Client: The target is a YopX protein domain-containing protein from Nitunavirus, possibly just one domain of it, and the binder is an antibody Fv.

Target: MIPIRVWDQQNHMMHYLSDDPVALTVTISDDSWFLGHGHYGLVTDYNSGALMLGTDQFDTGDRELTKGDRIYANDIVLQEEQAPGNPTGILKIVGIVKMLDGAWVIDTGSEAVPLFSETATNTILGDVFTTPYLTEALGCERQQKYS

Starting Fv: VH: QVQLVQSGAEVKKPGSSVKVSCKASGYNFKKHPLHWVRQAPGQGLEWIGYILPTVDLIEYNQKFKDKATITADESTNTAYMELSSLRSEDTAVYYCARIGEEDNYWGQGTLVTVSS VL: DIQMTQSPSTLSASVGDRVTITCSASSSLYNVHWYQQKPGKAPKLLIYTTNKLASGVPARFSGSGSGTEFTLTISSLQPDDFATYYCHQEYGSPFTFGQGTKVEVK

Predicted structure:
Amino acid sequence: MIPIRVWDQQNHMMHYLSDDPVALTVTISDDSWFLGHGHYGLVTDYNSGALMLGTDQFDTGDRELTKGDRIYANDIVLQEEQAPGNPTGILKIVGIVKMLDGAWVIDTGSEAVPLFSETATNTILGDVFTTPYLTEALGCERQQKYS
Amino acid sequence: QVQLVQSGAEVKKPGSSVKVSCKASGYNFKKHPLHWVRQAPGQGLEWIGYILPTVDLIEYNQKFKDKATITADESTNTAYMELSSLRSEDTAVYYCARIGEEDNYWGQGTLVTVSS
Amino acid sequence: DIQMTQSPSTLSASVGDRVTITCSASSSLYNVHWYQQKPGKAPKLLIYTTNKLASGVPARFSGSGSGTEFTLTISSLQPDDFATYYCHQEYGSPFTFGQGTKVEVK
């Protein structure tokens, strides 16, 4: 199953298809999409929302025995890594999850680093839609990369 | 079960300082912002600031920037707020809270009384 | 700073009344949150994201609004509903509360 969530701008609400896979459907055509609810009809569409793919990466859970949440496009993520050349230090990178050149990356505003790393952990801090104040507060503004 | 347990009431003289603690349990303390909110007697709620421990992010309401100092100790899952140069108008109940979209937990409140 | 102004400041009502509290913001917001507070207690989340009931909140509570105008409604006031209500915004720092609306026995 392809993990999908949809931002509904009109209702200011995030919809996770994994939470209600029986009632929520996404229809995709060449240049459009819409989110429907089986009995209630149109929820939102490509004009009034944002469709986001989930990654194959998960954050750290809230409890020891709890699996964390799936990381999606436009999540704000902290990546932490034990620095090999600094045994007391933790390397910390904060940014927005994006698909760039076919790979999931954390875009810090000035650089992009791979979301997947065998030696690092990821923590979801929020997302650009439900916690927009964090992008400014953490200094992770959008930046285009040129090829 | 998420719990926020605050330190006990304090009576302080003008010009002194006080440090209020908030011990968190039942969730990953460093992953979520922890807020401080005050309520003067008979008054409404005022947001003081928050700390997001894992990135050492602290934001203050400008009104309290020179009054309050927010810190955290991740090893004990405890947040602190220190109020300096106390005045009688600093008399209030001070709350810590984990404020999320649908997850919302408050400490019991700490009464700080400043009297000469 | 985004100013949140509630109306009325105090409301006298009887059990069974329909109660409406409004919250006006100085700038356009996506959402507000509503809190209930009883004397000597911490605030309790009532409505989040403008119109969603928090866990355990009775269906007589509802929220609506957009832009600069938001409303909390109690369809049939119950004895447990005599309290002070606050709207709150988390769109922009500083996160501000309305001044409160006290709902008291008529």
């Amino acid at each position: 199953m392809i993990p999908i969530r949809v931002w509904d701008q009109q209702n200011h609400m995030m919809h996770y298809l994994s939470d209600d896979p029986v009632a929520l459907t996404v229809t995709i055509s060449d240049d459009s999409w819409f989110l429907g609810h089986g009995h209630y009809g149109l929820v939102t569409d490509y004009n009034s929302g944002a469709l986001m793919l989930g990654t194959d990466q998960f954050d750290t859970g809230d409890r020891e025995l709890t699996k964390g949440d799936r990381i999606y496009a436009n999540d704000i993520v902290l990546q932490e890594e034990q620095a090999p050349g600094n045994p007391t230090g933790i390397l910390k990178i904060v940014g927005i999850v994006k698909m760039l050149d076919g790979a999931w990356v954390i875009d810090t505003g000035s650089e992009a680093v791979p979301l997947f790393s065998e030696t690092a952990t990821n923590t979801i801090l929020g997302d650009v839609f439900t916690t927009p104040y964090l992008t400014e507060a953490l200094g992770c503004e959008r930046q285009q990369k040129y090829s | 079960q998420v719990q926020l347990v605050q330190s006990g009431a304090e009576v302080k003289k003008p010009g002194s300082s006080v440090k209020v603690s908030c011990k968190a349990s039942g969730y990953n303390f460093k992953k979520h912002p922890l807020h401080w909110v005050r309520q003067a007697p008979g008054q409404g709620l005022e947001w003081i600031g928050y700390i997001l421990p894992t990135v050492d992010l602290i934001e203050y309401n400008q009104k309290f920037k020179d009054k309050a100092t927010i810190t955290a100790d991740e090893s004990t899952n405890t947040a602190y707020m220190e109020l300096s140069s106390l005045r009688s108008e600093d008399t209030a109940v001070y709350y810590c809270a984990r404020i999320g979209e649908e997850d919302n937990y408050w400490g019991q409140g700490t009464l700080v009384t400043v009297s000469s | 700073d985004i100013q949140m102004t509630q109306s009325p400041s105090t409301l006298s009502a009887s059990v069974g009344d329909r109660v409406t509290i409004t919250c006006s913001a100085s700038s356009s917001l996506y959402n507000v949150h509503w809190y209930q507070q009883k004397p000597g207690k911490a605030p309790k989340l009532l409505i989040y994201t403008t119109n969603k009931l928090a866990s355990g909140v009775p269906a007589r509570f509802s929220g609506s609004g957009s832009g600069t105008e938001f409303t909390l409604t109690i369809s049939s006031l119950q004895p447990d509903d005599f309290a002070t209500y606050y709207c709150h915004q988390e769109y922009g720092s500083p996160f501000t509360f309305g001044q409160g609306t006290k709902v008291e026995v008529k």

Where is the site?

Consultant: It spans strand residues such as His12, Leu78, Thr123 and Leu125, the loop residues Asp59 and Asp62, and the helical Tyr133, Ala137 and Leu138. Numbering runs sequentially along each chain. All structures and outcomes here are computed predictions, with no binding measurements behind them.

Client: The starting Fv is the current lead. What does VL T49L do?

Consultant: It is predicted to be neutral, so the lead stays. In CDR-L2, Thr49 only grazes target His12. Leucine also reaches target Met13, but both contacts are faint, which may be why the extra bulk earns nothing.

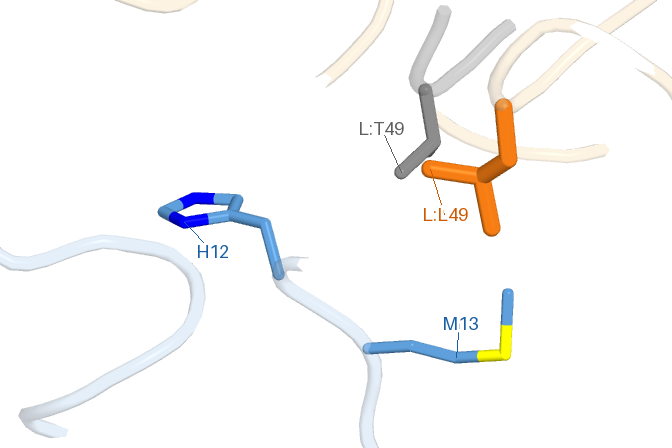
VL T49L near target His12 and Met13, with the old side chain gray, the new one orange and target residues blue. Dashes in these pictures mark polar contacts in a single prediction; the discussion ignores those that don't recur across predictions.

Client: What about VH G26Y with VH L57I?

Consultant: The pair ranks about level and is not kept. Position 26 in CDR-H1 makes no lasting target contact as glycine or tyrosine. In CDR-H2, Ile57 rests on target Ala137 and Leu138 as leucine does, a like-for-like hydrophobic exchange. VH Leu52 picks up target Leu134, while VL Asn31 loses its packing against target His12.

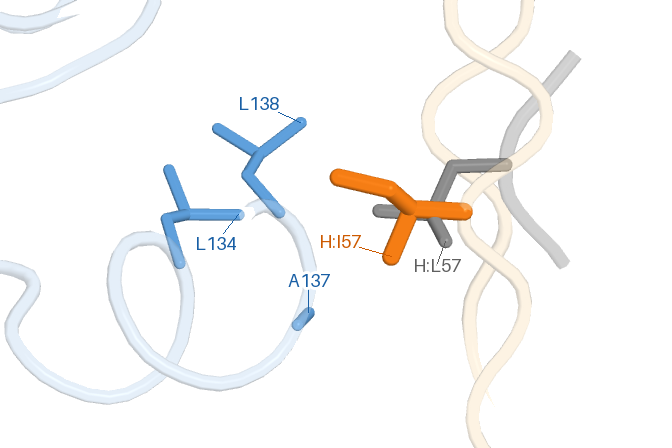
VH L57I with target Leu134, Ala137 and Leu138.

Client: And VH T54F?

Consultant: That brings a large predicted loss. Thr54 in CDR-H2 lies against target Leu78, and its backbone hydrogen-bonds to target Lys92. With phenylalanine, the Fv has no reliable placement, suggesting that the ring is too bulky here.

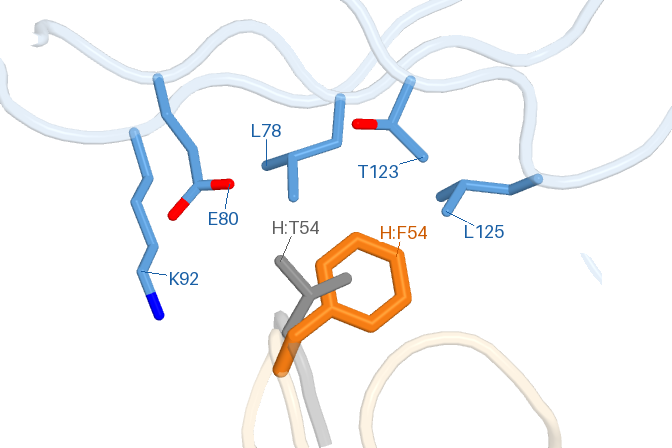
VH T54F among target Leu78, Glu80, Lys92, Thr123 and Leu125.

Client: How does VH E101Y with VL T49S fare?

Consultant: It ranks lower. In the lead, Glu101 in CDR-H3 just brushes target Thr130, and Thr49 brushes target His12. After the swaps, the binding arrangement is uncertain. Such light contacts don't explain the loss, and neither swap can be singled out.

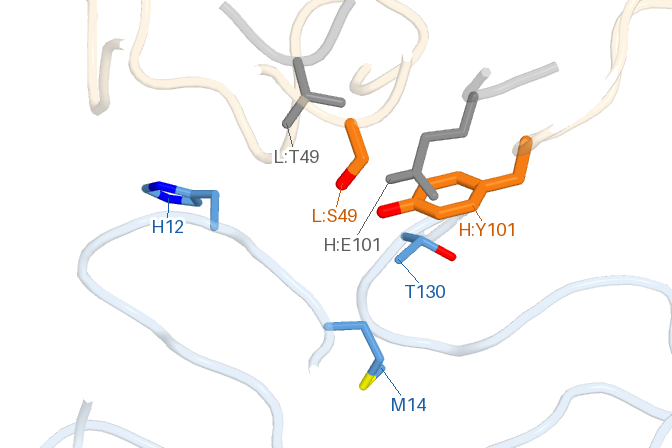
VH E101Y and VL T49S with target His12, Met14 and Thr130.

Client: What happens with VL F95I?

Consultant: It is predicted to be strongly deleterious. Phe95 in CDR-L3 sits against target Tyr133, and isoleucine leaves no dependable model of the complex. A branched aliphatic side chain probably cannot replace the broad contact between aromatic rings.

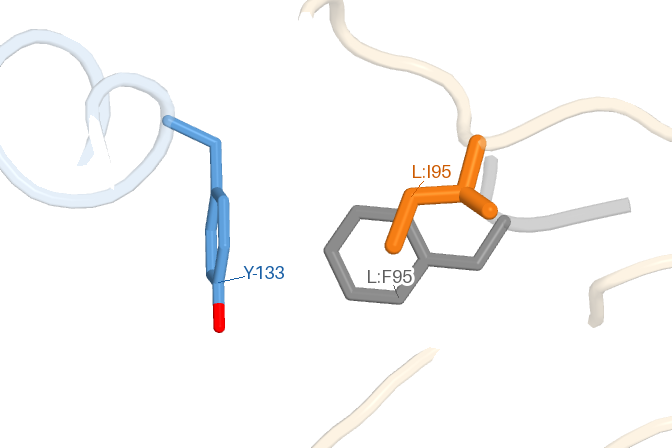
VL F95I beside target Tyr133.

Client: And VH K31N?

Consultant: It ranks far lower. Lys31 in CDR-H1 forms salt bridges with target Asp59 and Asp62, hydrogen-bonds to the Thr60 backbone and leans on Thr123. With asparagine, the Fv cannot be placed with confidence. The short, uncharged side chain likely fails to complement this acidic loop.

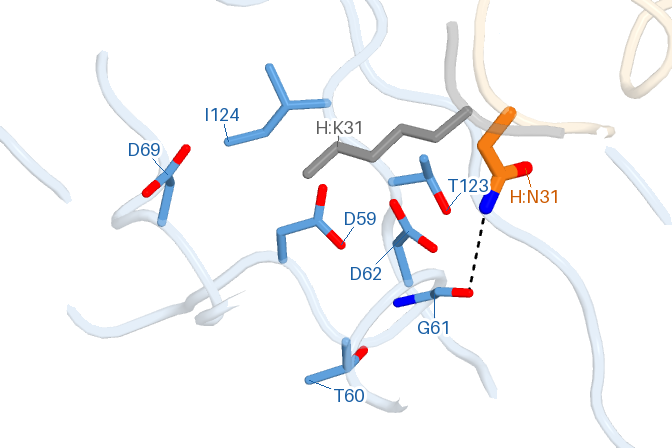
VH K31N with target residues including Asp59, Thr60, Asp62 and Thr123.

Client: What comes of VH N28S with VL Y30S?

Consultant: A predicted gain, and this becomes the current lead. In CDR-H1, Asn28 simply rests against target Asp62, whereas Ser28 hydrogen-bonds to it. In CDR-L1, Tyr30 lies on target His12, which Ser30 hardly reaches.

Elsewhere, VH Glu101 gains a hydrogen bond to His12 and VL Lys52 gains one to the target Asn11 backbone, while VH Lys30 loses its salt bridge with target Glu80. The new hydrogen bonds may outweigh the lost contacts, but the credit belongs to the pair.

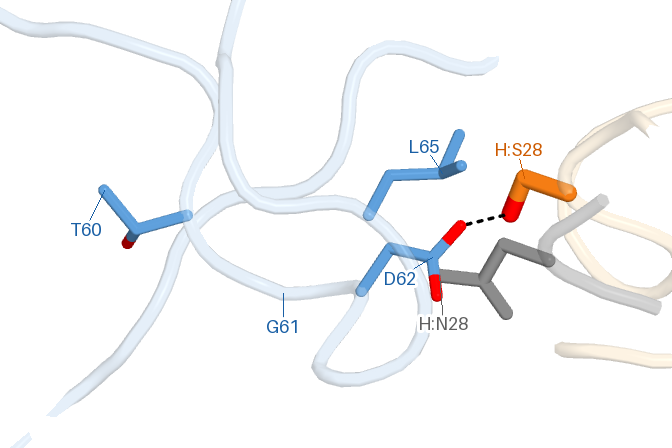
VH N28S near target Thr60, Gly61, Asp62 and Leu65.

Client: From that lead, what does VH V55I do?

Consultant: It ranks lower and is dropped. Val55 in CDR-H2 nestles against target Leu78 and Leu138. Isoleucine keeps Leu78 but trades Leu138 for Leu125, and VL Asn31 stops packing against target His12. The additional carbon may spoil a close fit between strand and helix.

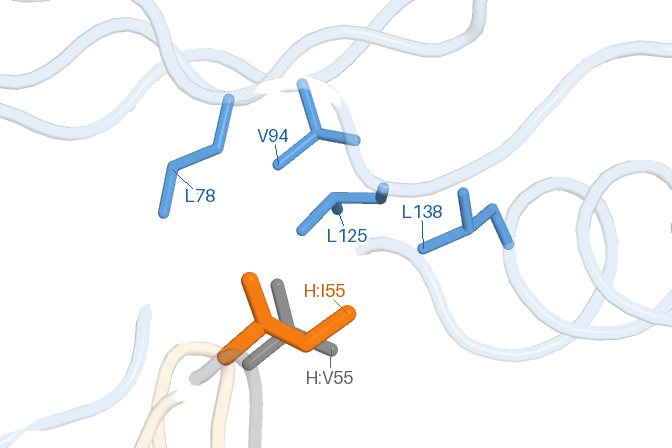
VH V55I among target Leu78, Val94, Leu125 and Leu138.

Client: How about VL E90Q?

Consultant: That is predicted to be beneficial, and it joins the current lead. Position 90 in CDR-L3 only skims target Tyr133 before and after, though VH Glu101 now settles against target Thr130. Removing the charge may help neighboring loops seat themselves, but the direct contacts don't explain the gain.

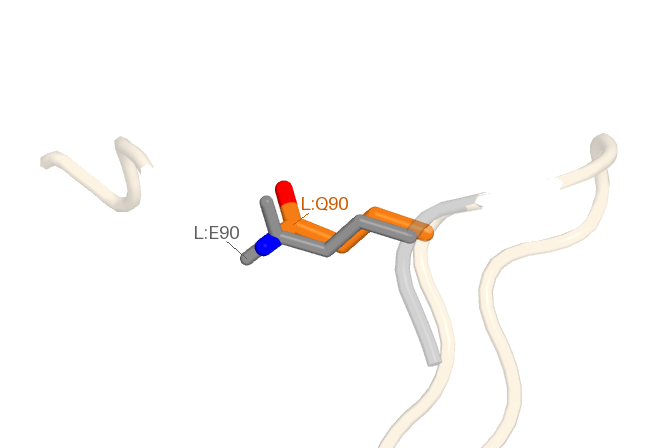
VL E90Q, with no target residue near enough to be drawn.

Client: And VH D56A?

Consultant: The ranking hardly moves, so the lead keeps aspartate. Asp56 in CDR-H2 has only a glancing contact with target Lys92, and alanine has no steady one. The opposite charges apparently contribute little.

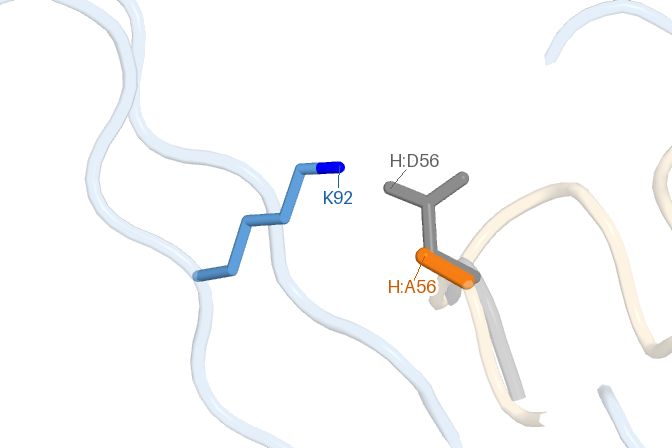
VH D56A near target Lys92.

Client: What if VH V55I comes with VL N31Y?

Consultant: The result is a predicted loss. Ile55 again gives up target Leu138, now touching Leu78, Val94 and Leu125. In CDR-L1, Tyr31 keeps the packing of Asn31 against target His12 but not its hydrogen bond. New contacts from VH Pro33 to target Tyr133 and from VH Glu101 to His12 evidently don't compensate. Since V55I also ranks lower alone, the effect of N31Y remains unclear.

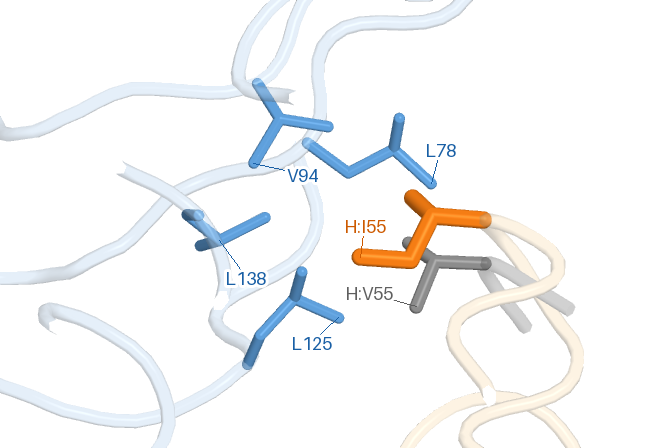
VH V55I, here paired with VL N31Y, beside target Leu78, Val94, Leu125 and Leu138.

Client: What about VH Y50R with VL F95I?

Consultant: This round ranks far lower. Tyr50 in CDR-H2 and Phe95 both press on target Tyr133, and with both rings gone, no trustworthy arrangement emerges. F95I alone already gives a large predicted loss, so this says little about arginine itself.

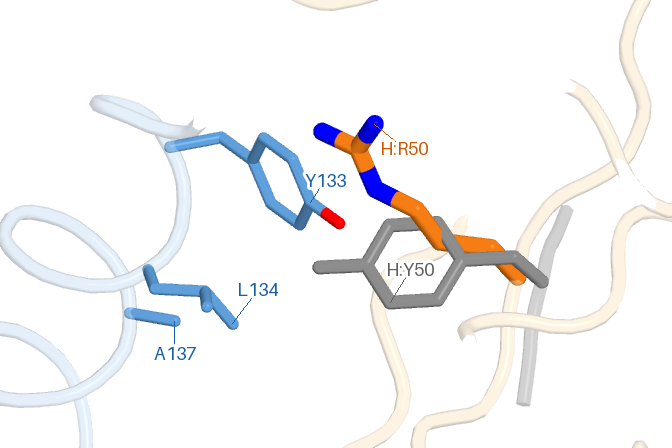
VH Y50R near target Tyr133, Leu134 and Ala137.

Client: And VH K31T with VH E59R?

Consultant: They are predicted to be deleterious, and the Fv binds in a different pose in the model. In the lead, Lys31 makes a salt bridge with target Asp59 and lies against Asp62 and Thr123, while Glu59 in CDR-H2 grazes target Tyr133 and Ala137. Afterward, the Thr31 backbone hydrogen-bonds to Tyr133, and Arg59 to the target Lys92 backbone. Losing the lysine anchor would fit the K31N result, though E59R may contribute.

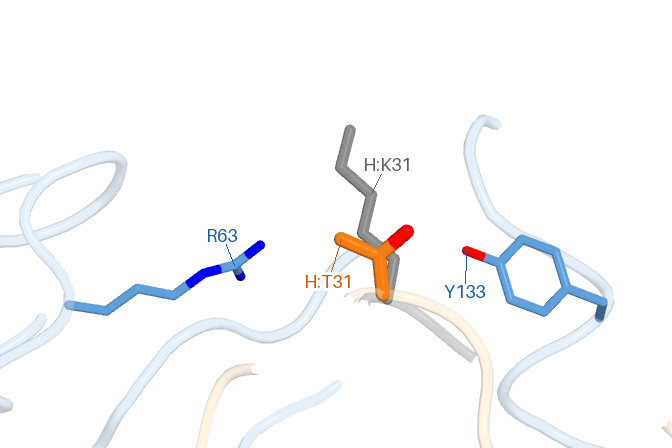
VH K31T with target Arg63 and Tyr133, the old binder overlaid on the new pose.

Client: What does VL F95L give?

Consultant: A large predicted loss. With leucine replacing the ring that meets target Tyr133, the placement of the Fv becomes unreliable. Alongside F95I, this suggests that hydrophobicity is not enough and that the flat aromatic face matters.

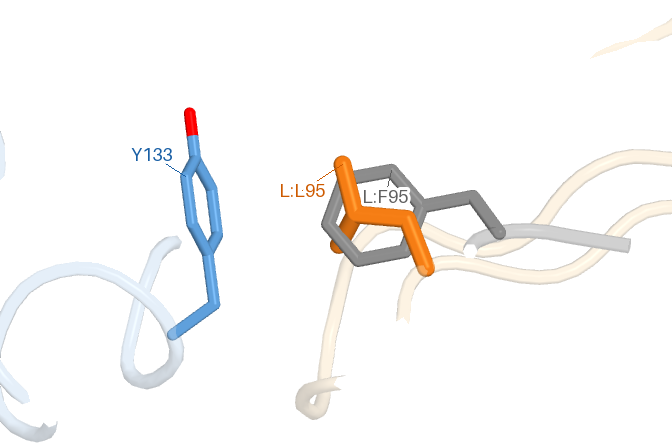
VL F95L beside target Tyr133.

Client: And VH T54I?

Consultant: It ranks higher and becomes the current lead. Ile54 keeps threonine's contact with target Leu78 and its backbone hydrogen bond to Lys92, and adds packing against Thr123, although VL Lys52 leaves target Met13. Isoleucine is branched like threonine, so it plausibly adds nonpolar surface without the bulk of phenylalanine.

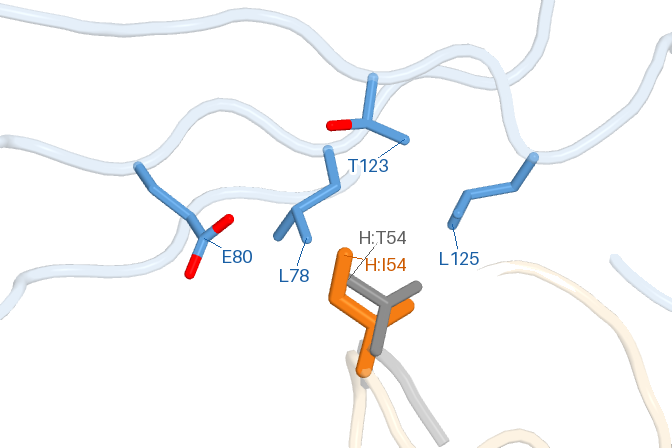
VH T54I among target Leu78, Glu80, Thr123 and Leu125.

Client: Which design is best overall?

Consultant: The one carrying VH N28S and T54I with VL Y30S and E90Q. It ranks far higher than the start, and its interface is predicted with confidence.

Final Fv: VH: QVQLVQSGAEVKKPGSSVKVSCKASGYSFKKHPLHWVRQAPGQGLEWIGYILPIVDLIEYNQKFKDKATITADESTNTAYMELSSLRSEDTAVYYCARIGEEDNYWGQGTLVTVSS VL: DIQMTQSPSTLSASVGDRVTITCSASSSLSNVHWYQQKPGKAPKLLIYTTNKLASGVPARFSGSGSGTEFTLTISSLQPDDFATYYCHQQYGSPFTFGQGTKVEVK

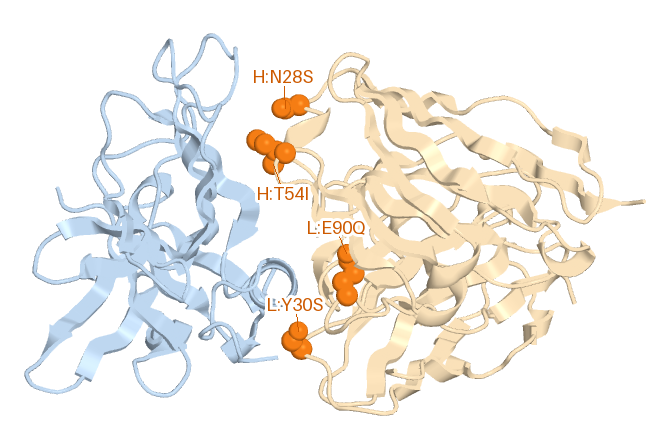
The final complex, with the target pale blue, the binder pale orange and side chains that differ from the start as orange spheres.

Client: So what does this target want from a binder?

Consultant: The predictions favor a long, positive side chain at VH Lys31 for target Asp59, and aromatic cover for target Tyr133. That cover comes from VL Phe95 and VH Tyr50, with the clearer evidence for Phe95. Over target Leu78, Thr123, Ala137 and Leu138, they favor closely fitted aliphatic residues: VH Ile54, Val55 and Leu57, where isoleucine also seems tolerated.

Polar contacts complete the modelled interface, with VH Ser28 meeting target Asp62, VH Glu101 and VL Asn31 meeting His12, and VL Lys52 meeting the Asn11 backbone. Glutamine is preferred to glutamate at VL 90.

The predictions argue against a short, uncharged residue at VH 31, an aliphatic one at VL 95, phenylalanine at VH 54 and isoleucine at VH 55.